Side-chain changes in a minibinder against a DUF3291 domain-containing protein

The binding site on this DUF3291 domain-containing protein from Rhodoferax sp. mixes aromatic and aliphatic side chains with charged ones, spread over helices, strands and loops. A binder has to cover the nonpolar surface while leaving the polar groups either paired or in contact with water. All structures and binding effects described here are calculated, and none is measured.

Target sequence: MPLIAVTRLRIRSPWYLPAFQWQAFRTARQARTAPGHLDMALFNDAHRAFWTCTAWTDLEAMRTYLAAEPHRSAMRKLAHWCDEASVVHWTQDSRALPTWRAAHARMQQEGRPSRVDHPSPDHVDFRIAVPRQSDRPKPGP

Starting binder sequence: KLSKSELISKFLENFFKFFRFIFFGGGDDDDDDDFEEQFEKNKKQQEKRFDLMDKYLKEIKKYD

Co-folded model of the target and the binder:
Amino acid sequence: MPLIAVTRLRIRSPWYLPAFQWQAFRTARQARTAPGHLDMALFNDAHRAFWTCTAWTDLEAMRTYLAAEPHRSAMRKLAHWCDEASVVHWTQDSRALPTWRAAHARMQQEGRPSRVDHPSPDHVDFRIAVPRQSDRPKPGP
Amino acid sequence: KLSKSELISKFLENFFKFFRFIFFGGGDDDDDDDFEEQFEKNKKQQEKRFDLMDKYLKEIKKYD
């Protein structure tokens, strides 16, 4: 049965954003070519939270990806850059990725925190903020 | 043929757009119906941008 994994990473300061984005690109590139990878979607919100949804053929495929470079080395950097980090995974009959509402609900209800060096109060209490849309760009001139 | 500096410029353009295109989108009144449609369009755009970035990185490597 396909395995779905969701991660949420909140960057503790805009200062780390370029370094984080480079590592996110590298690990996304790794995932797209990893054995057993089925699908991936990324999204973020206005609070510097980055959500990654991936689908895998099985749990072992996901674990092999997490243990390989560059993801293995990136995990230590993420603990420094982030003030919130959490993960959840489950199996299901299809490879369909969750909607953002489903991803948030699964994370809040079944997820668990990953270690970060500078936890926010929400991380300490394991409170997962509902993703917010960008501020309205729209009335321009 | 593009020069190395032109390839780097194209990679960076797509890199910044890639991370901008993973937003939810901010509709006028937060229309929930459009939000799901925008999410699927963003996923397709992510894939296209990723393929372009990967292509440019491979071409840049040829200038060792």
């Amino acid at each position: 049965m396909p395995l779905i994994a969701v991660t949420r990473l909140r960057i503790r300061s805009p200062w780390y954003l370029p370094a984080f984005q480079w590592q996110a690109f590298r690990t996304a590139r790794q995932a797209r070519t990893a054995p057993g990878h089925l699908d991936m979607a990324l999204f973020n919100d206005a609070h510097r939270a980055f959500w990654t949804c991936t689908a895998w053929t099985d749990l072992e495929a996901m674990r092999t990806y997490l243990a390989a470079e560059p993801h293995r080395s990136a995990m230590r950097k993420l603990a420094h850059w982030c003030d919130e980090a959490s993960v959840v995974h489950w199996t299901q009959d299809s490879r369909a990725l969750p909607t953002w509402r489903a991803a948030h609900a699964r994370m809040q209800q079944e997820g668990r925190p990953s270690r970060v060096d500078h936890p926010s109060p929400d991380h300490v209490d394991f409170r997962i903020a509902v993703p917010r849309q960008s501020d309205r760009p729209k009335p321009g001139p | 043929k593009l020069s190395k500096s032109e390839l780097i410029s194209k990679f960076l353009e797509n890199f910044f757009k890639f991370f901008r295109f993973i937003f939810f989108g901010g509709g006028d009144d937060d229309d929930d119906d459009d939000f799901e449609e925008q999410f699927e369009k963003n996923k397709k755009q992510q894939e296209k941008r990723f393929d372009l970035m990967d292509k440019y990185l491979k071409e840049i490597k040829k200038y060792d």

The binder has 64 residues, with two helices joined by a loop rich in glycine and aspartate. Each step alters the parent, meaning the best design so far, and is compared with it. Changes are always in the binder, and residues of the target are labelled as such.

Step 1, Phe19Trp + Phe24Gln + Phe35Glu, increases predicted affinity. Trp19 places a larger ring against the same target residues as before: Gln21, Ala24, Phe25 and Phe50. Gln24 gives up contact with target Arg132 and Gln133, while Glu35 trades packing against target Trp100 for a salt bridge with target Arg101. The binder shifts, bringing its Phe39 onto target Pro98 and Thr99. Fuller packing and the new charge pair may both contribute, and all three changes are carried forward.

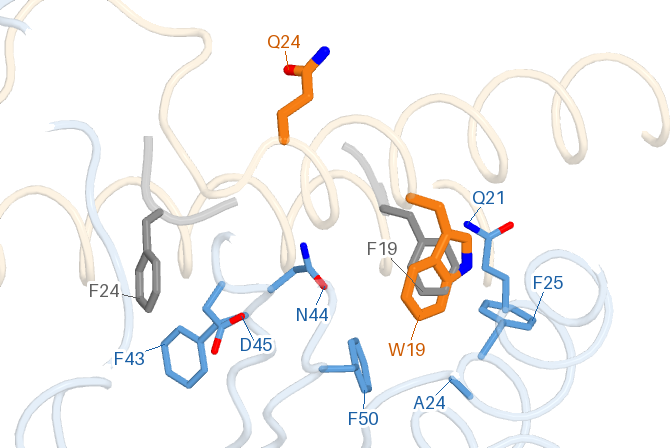
Phe19Trp and Phe24Gln, with old side chains in gray, new ones in orange, and target residues including Gln21, Phe25 and Phe50 in blue. Only one of the repeated predictions is pictured each time, with dashes for its possible hydrogen bonds; some don't hold up in repeat predictions, and the text doesn't count them.

In step 2, Glu36Val + Phe39Leu leaves predicted affinity about the same. Val36 largely withdraws from target Thr99. Where Phe39 lies against target Ala41, Leu97, Pro98 and Thr99, leucine reaches only Leu97. Binder Lys43 gains packing with target Asp39 and Met40, which may offset the loss. The parent is kept.

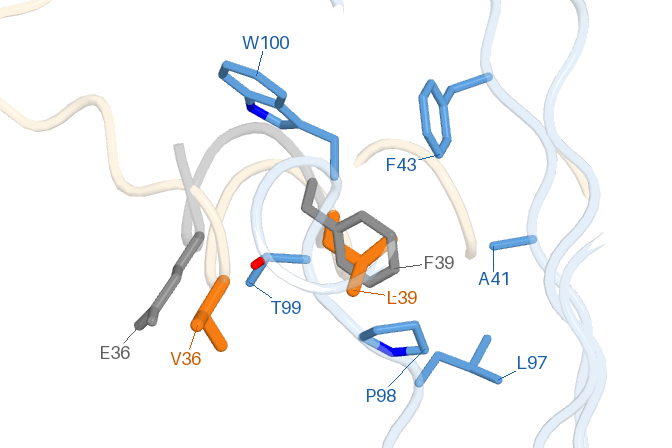
Phe39Leu and Glu36Val beside target Ala41, Leu97, Pro98 and Thr99.

Predicted affinity decreases in step 3 with Phe15Met + Glu36Leu + Asp51Ser. Met15 retains contact with target Trp22 and Phe25 but loses target Gln21, and Leu36 only grazes target Thr99. Ser51 cannot form the salt bridge that aspartate makes with target Arg32. Either that missing charge pair or the loss of a flat ring against the target's aromatics could account for the decline.

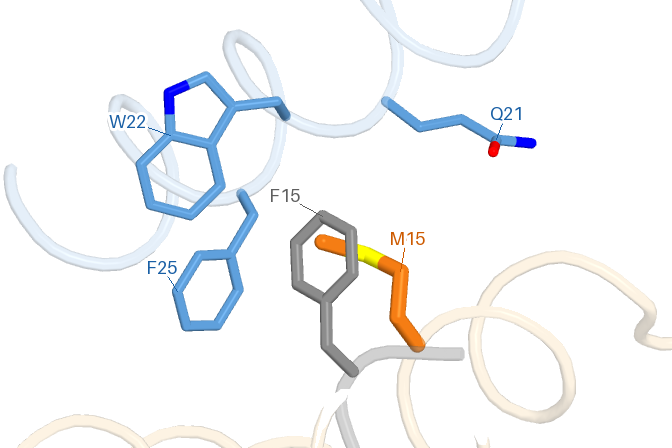
Phe15Met with target Gln21, Trp22 and Phe25.

Step 4 makes Glu35Trp + Phe39Thr + Lys43Arg, and predicted affinity decreases. Trp35 gains packing against target Phe43, Trp100, Pro131 and Arg132 at the price of the salt bridge with target Arg101. The small, polar Thr39 holds none of the phenylalanine's contacts, whereas Arg43 preserves the pairing with target Asp39. The new aromatic surface apparently fails to repay the losses.

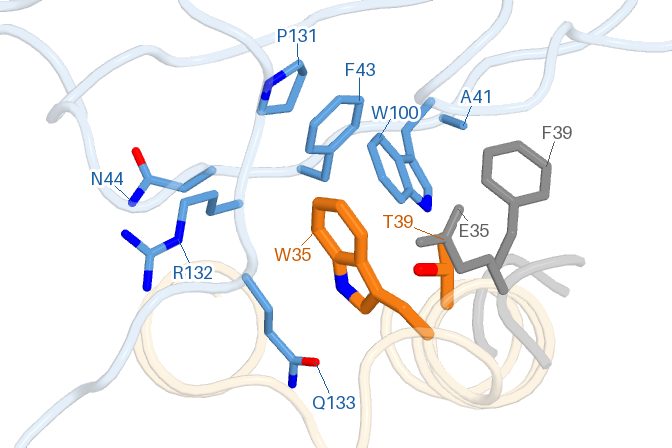
Glu35Trp and Phe39Thr near target Ala41, Phe43, Trp100, Pro131 and Arg132.

With Phe50Gln + Asp54Glu in step 5, predicted affinity decreases sharply. The variant cannot be placed reliably on the target, so only the old contacts offer a guide. In the parent, binder Phe50 sits among target Phe25, Ala28, Arg29 and Arg32, and binder Asp54 pairs with target Arg29. Because glutamate keeps the negative charge, replacing the ring with a polar amide is the likelier cause.

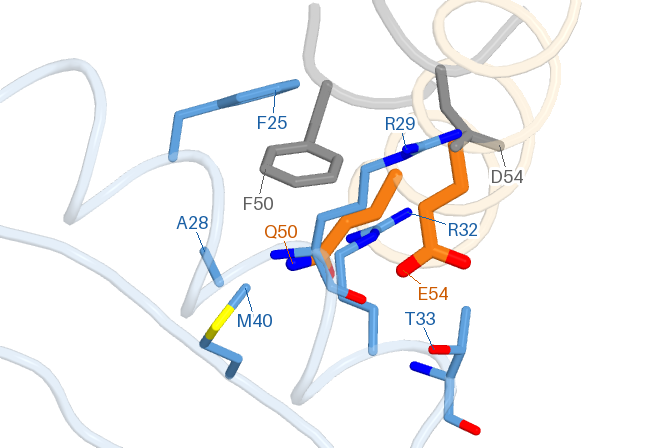
Phe50Gln and Asp54Glu overlaid on the parent's pose, with target Phe25, Ala28, Arg29 and Arg32.

Step 6, Phe23Ala + Asp31Glu + Phe50Leu, has little effect on predicted affinity. Ala23 gives up packing against target Leu17, Gln21, Asn44 and Phe50, and Glu31 leaves target Pro139. Leu50 still meets target Phe25 and Arg32, and the binder moves so that its Ile22 reaches target Asn44. The ring at position 23 seems dispensable and leucine tolerable at 50, although opposing effects could be cancelling. None of these changes is retained.

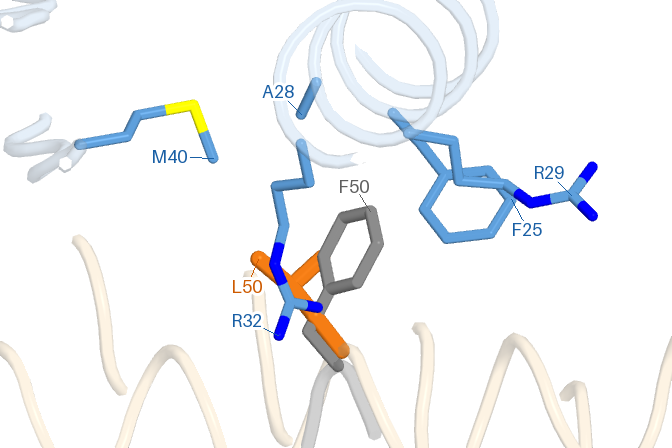
Phe50Leu among target Phe25, Ala28, Arg29, Arg32 and Met40.

Phe23Trp + Phe50Glu, in step 7, causes a large decrease in predicted affinity. No dependable model of the complex emerges. Glutamate at binder position 50 might seem suited to target Arg29 and Arg32, but it would put a charge where the ring covers nonpolar target Phe25 and Ala28. The bulkier Trp23 may also crowd its surroundings.

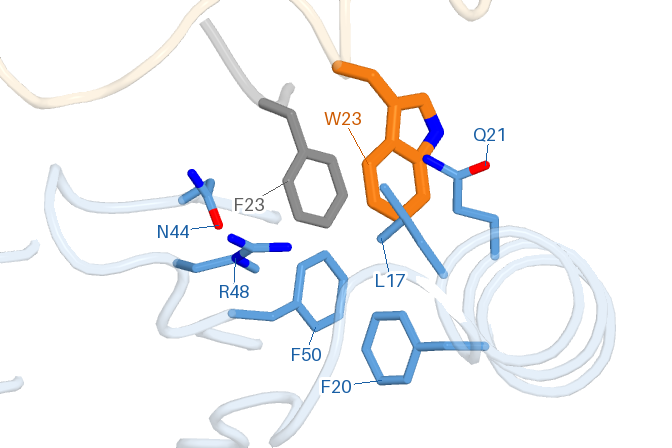
Phe23Trp superimposed on the parent's pose, near target Leu17, Gln21, Asn44 and Phe50.

In step 8, Phe15Asn + Phe50Leu decreases predicted affinity. Asn15 loses hold of target Gln21, Trp22 and Phe25, while Leu50 keeps only target Phe25 and Ala28. As the binder shifts, its Phe11 also parts from target Trp22. Since Leu50 is tolerated in step 6, the short polar side chain at position 15 is the more probable cause.

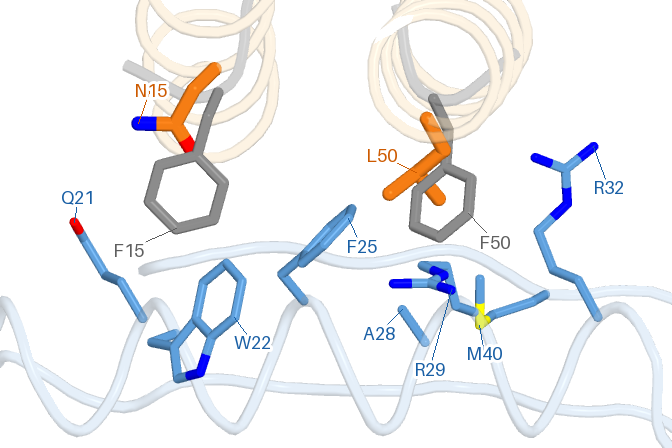
Phe50Leu and Phe15Asn with target Gln21, Trp22, Phe25, Ala28 and Arg32.

Step 9 combines Phe15Ile + Gly27Arg + Asp54Lys, and predicted affinity decreases steeply. The variant's placement is uncertain. Relative to the parent, it lacks the Phe15 ring against target Trp22 and Phe25, and it turns the acidic partner of target Arg29 into a like charge. Arg27 adds another positive charge where glycine skims target Lys138. Any of the three could contribute.

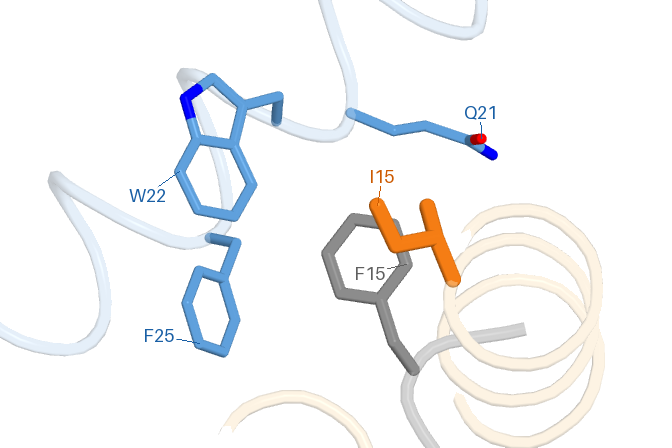
Phe15Ile next to target Gln21, Trp22 and Phe25.

A large decrease in predicted affinity follows Asp31Ile + Lys43Trp in step 10. Trp43 lies along target Met40, Ala41 and Leu42 and hydrogen bonds to the Met40 backbone, but the salt bridge with target Asp39 is gone. Ile31 leaves target Pro139, and in the altered pose binder Phe39 loses target Pro98 and Thr99. The bulky ring plausibly gains its own contacts at its neighbors' expense.

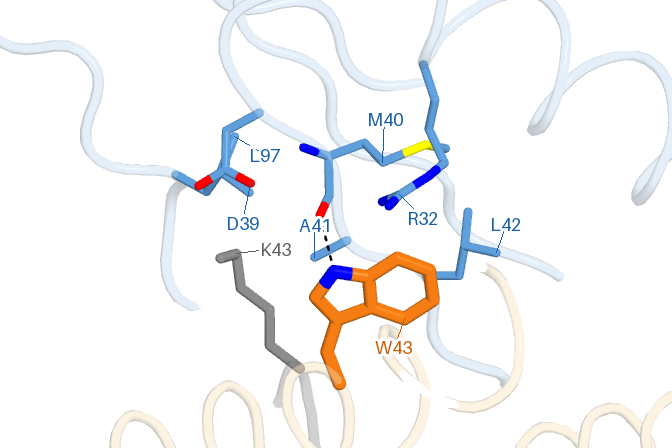
Lys43Trp with target Asp39, Met40, Ala41 and Leu42.

Predicted affinity is essentially unchanged by Phe39Met + Glu47Ala in step 11. Of the phenylalanine's partners, Met39 keeps only target Thr99, and binder Phe18 and Ile22 lose target Leu42. Ala47 removes a negative charge close to target Asp39, so relief of repulsion may balance the thinner packing. The parent stays.

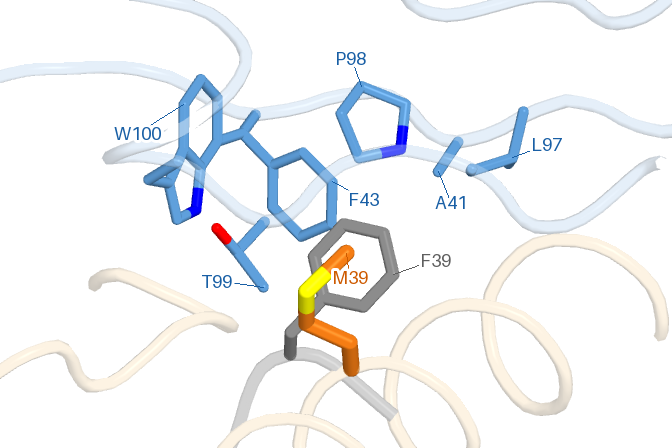
Phe39Met near target Ala41, Leu97, Pro98, Thr99 and Trp100.

Step 12, Phe11Gln + Gly25Ala, greatly decreases predicted affinity. Gln11 no longer engages target Trp22 and Phe25. The binder settles differently, with Ala25 against target Phe43 and Trp100 and in a backbone hydrogen bond with target Asn44, while binder Ile22 loses target Phe50. Uncovering the target's aromatic patch is a likely cost, though replacing a flexible loop glycine could also disturb the fit.

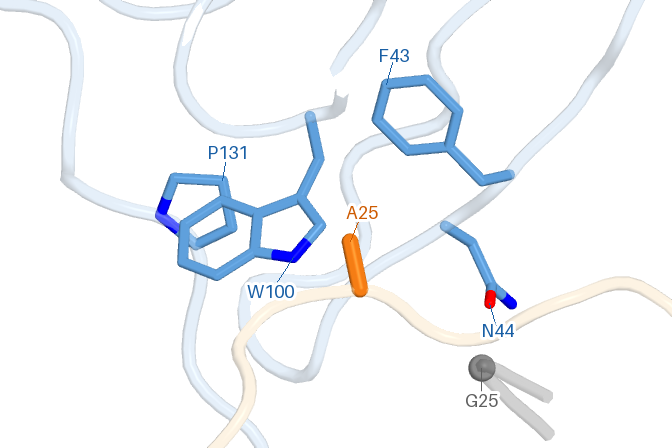
Gly25Ala with target Phe43, Asn44, Trp100 and Pro131, the parent being overlaid on the new pose.

In step 13, Glu35Ile + Lys43Trp decreases predicted affinity by a wide margin. The model gives no trustworthy binding arrangement. The changes remove the parent's salt bridges with target Arg101 and Asp39, respectively. Together with step 10, this suggests that tryptophan suits position 43 poorly, although neither step tests it alone.

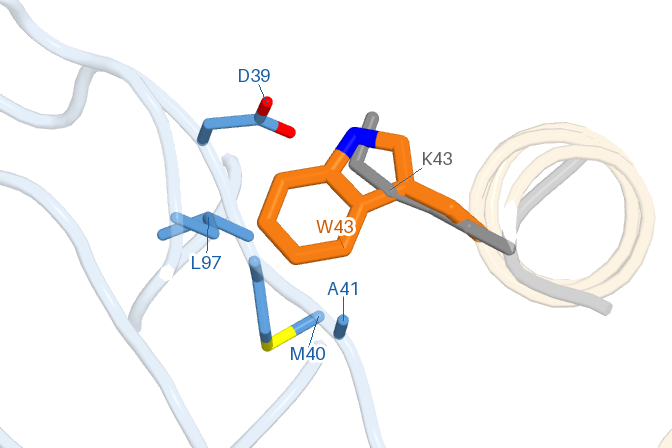
Lys43Trp placed on the parent's pose, beside target Asp39, Met40, Ala41 and Leu97.

With Ile22Val + Phe23Ala in step 14, predicted affinity increases. Ala23 sheds the ring's packing, as in step 6. Val22 loses target Phe50 but keeps target Leu42 and Phe43, and its backbone now hydrogen bonds to that of target Asn44. In the shifted pose, binder Trp19 gains target Leu42 and binder Asp28 gains target Gln133. Smaller side chains may let the end of the first helix approach the target strand more closely. This variant becomes the parent.

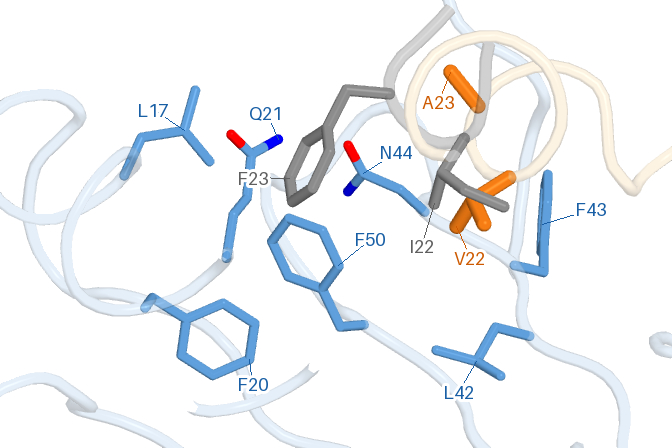
Ile22Val and Phe23Ala with target Leu17, Leu42, Phe43, Asn44 and Phe50.

Step 15 introduces Arg20Ala + Phe39Leu + Gln46Asn, and predicted affinity decreases sharply. Ala20 loses target Pro139, and Leu39 keeps target Trp100 but not target Ala41 or Leu97. Asn46, one methylene shorter than glutamine, no longer hydrogen bonds to the backbone of target Leu42. Leu39 is tolerated in step 2, albeit in another parent, so suspicion falls more on this lost bond or the truncation at position 20.

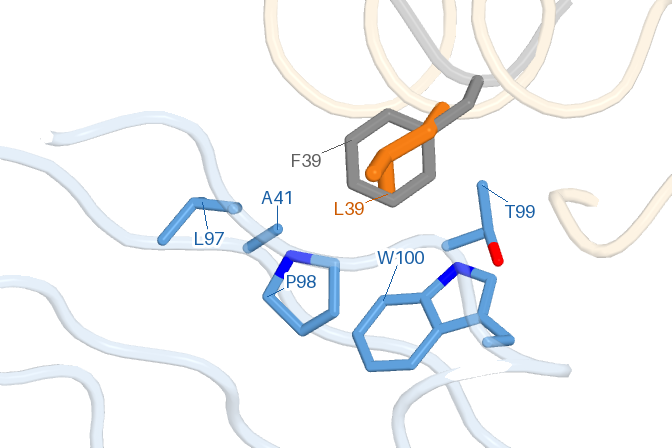
Phe39Leu beside target Ala41, Leu97 and Trp100.

Asp28Ser + Glu47Tyr leaves predicted affinity roughly level in step 16. Tyr47 replaces a like-charge approach to target Asp39 with a hydrogen bond, also bonding to the target Met40 backbone and resting against target Arg32. Ser28, however, loses the backbone hydrogen bond and packing with target Gln133, and binder Phe18 leaves target Leu42. Gains and losses may cancel, and the parent is retained.

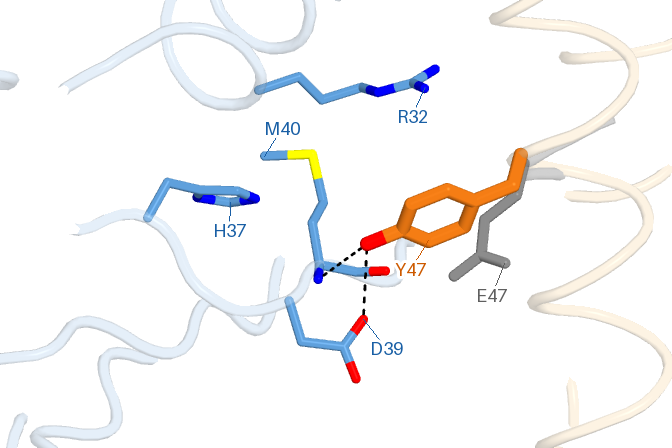
Glu47Tyr with target Arg32, His37, Asp39 and Met40.

In step 17, Arg20Asp + Gly27Ile increases predicted affinity. Position 20 stays against target Pro139 despite its reversed charge. Whereas Gly27 only brushes target Gln133, Ile27 nestles among target Trp100, Arg101, Val130 and Pro131 and forms a backbone hydrogen bond with that proline. Nearby, the binder's Gly25 backbone bonds to target Gln133 and binder Asp29 pairs with target Arg132, though binder Phe18 and Asp28 lose packing. A hydrophobic anchor for the loop is a plausible explanation, but Asp20 may contribute too. Both changes are kept.

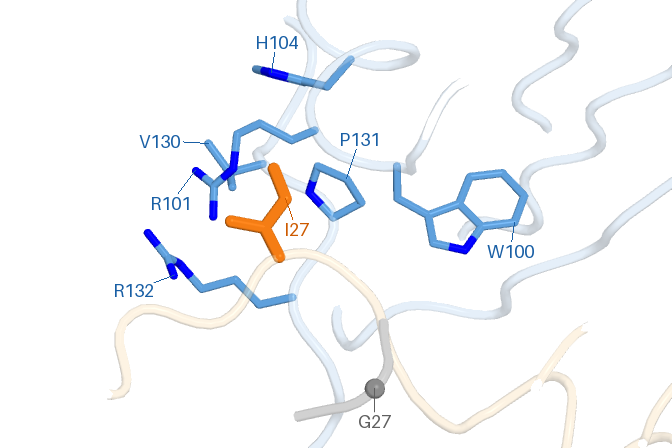
Gly27Ile among target Trp100, Arg101, Val130 and Pro131, with the parent overlaid on the new pose.

The best design overall is that of step 17, carrying Phe19Trp + Arg20Asp + Ile22Val + Phe23Ala + Phe24Gln + Gly27Ile + Phe35Glu. Its predicted affinity is far higher than that of the starting binder, and its interface is modelled with confidence.

Final binder sequence: KLSKSELISKFLENFFKFWDFVAQGGIDDDDDDDEEEQFEKNKKQQEKRFDLMDKYLKEIKKYD

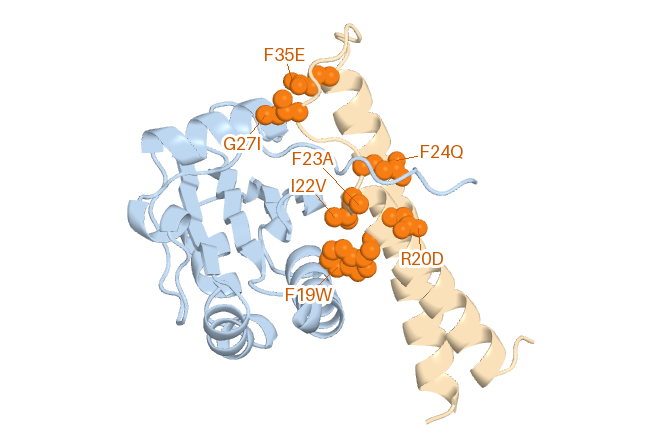
The whole final complex, with the target in pale blue, the binder in pale orange and side chains that differ from the start as orange spheres.

Against this target, the predictions favor hydrophobic cover for the helix bearing target Trp22 and Phe25: aromatic rings at binder positions 11, 15 and 19, and phenylalanine, or possibly leucine, at 50. They favor small side chains at binder positions 22 and 23 together, a branched nonpolar residue at 27 beside target Trp100, and a sizeable nonpolar one at 39. The preferred polar arrangement pairs binder Glu35, Lys43, Asp51 and Asp54 with target Arg101, Asp39, Arg32 and Arg29, respectively, with binder Gln46 reaching the backbone of target Leu42.

Because every step combines changes, these preferences remain inferences. On that basis, the predictions argue against polar replacements at binder positions 11, 15 and 50, tryptophan at 43, a shorter amide at 46, and removing or reversing the charges that form salt bridges with the target.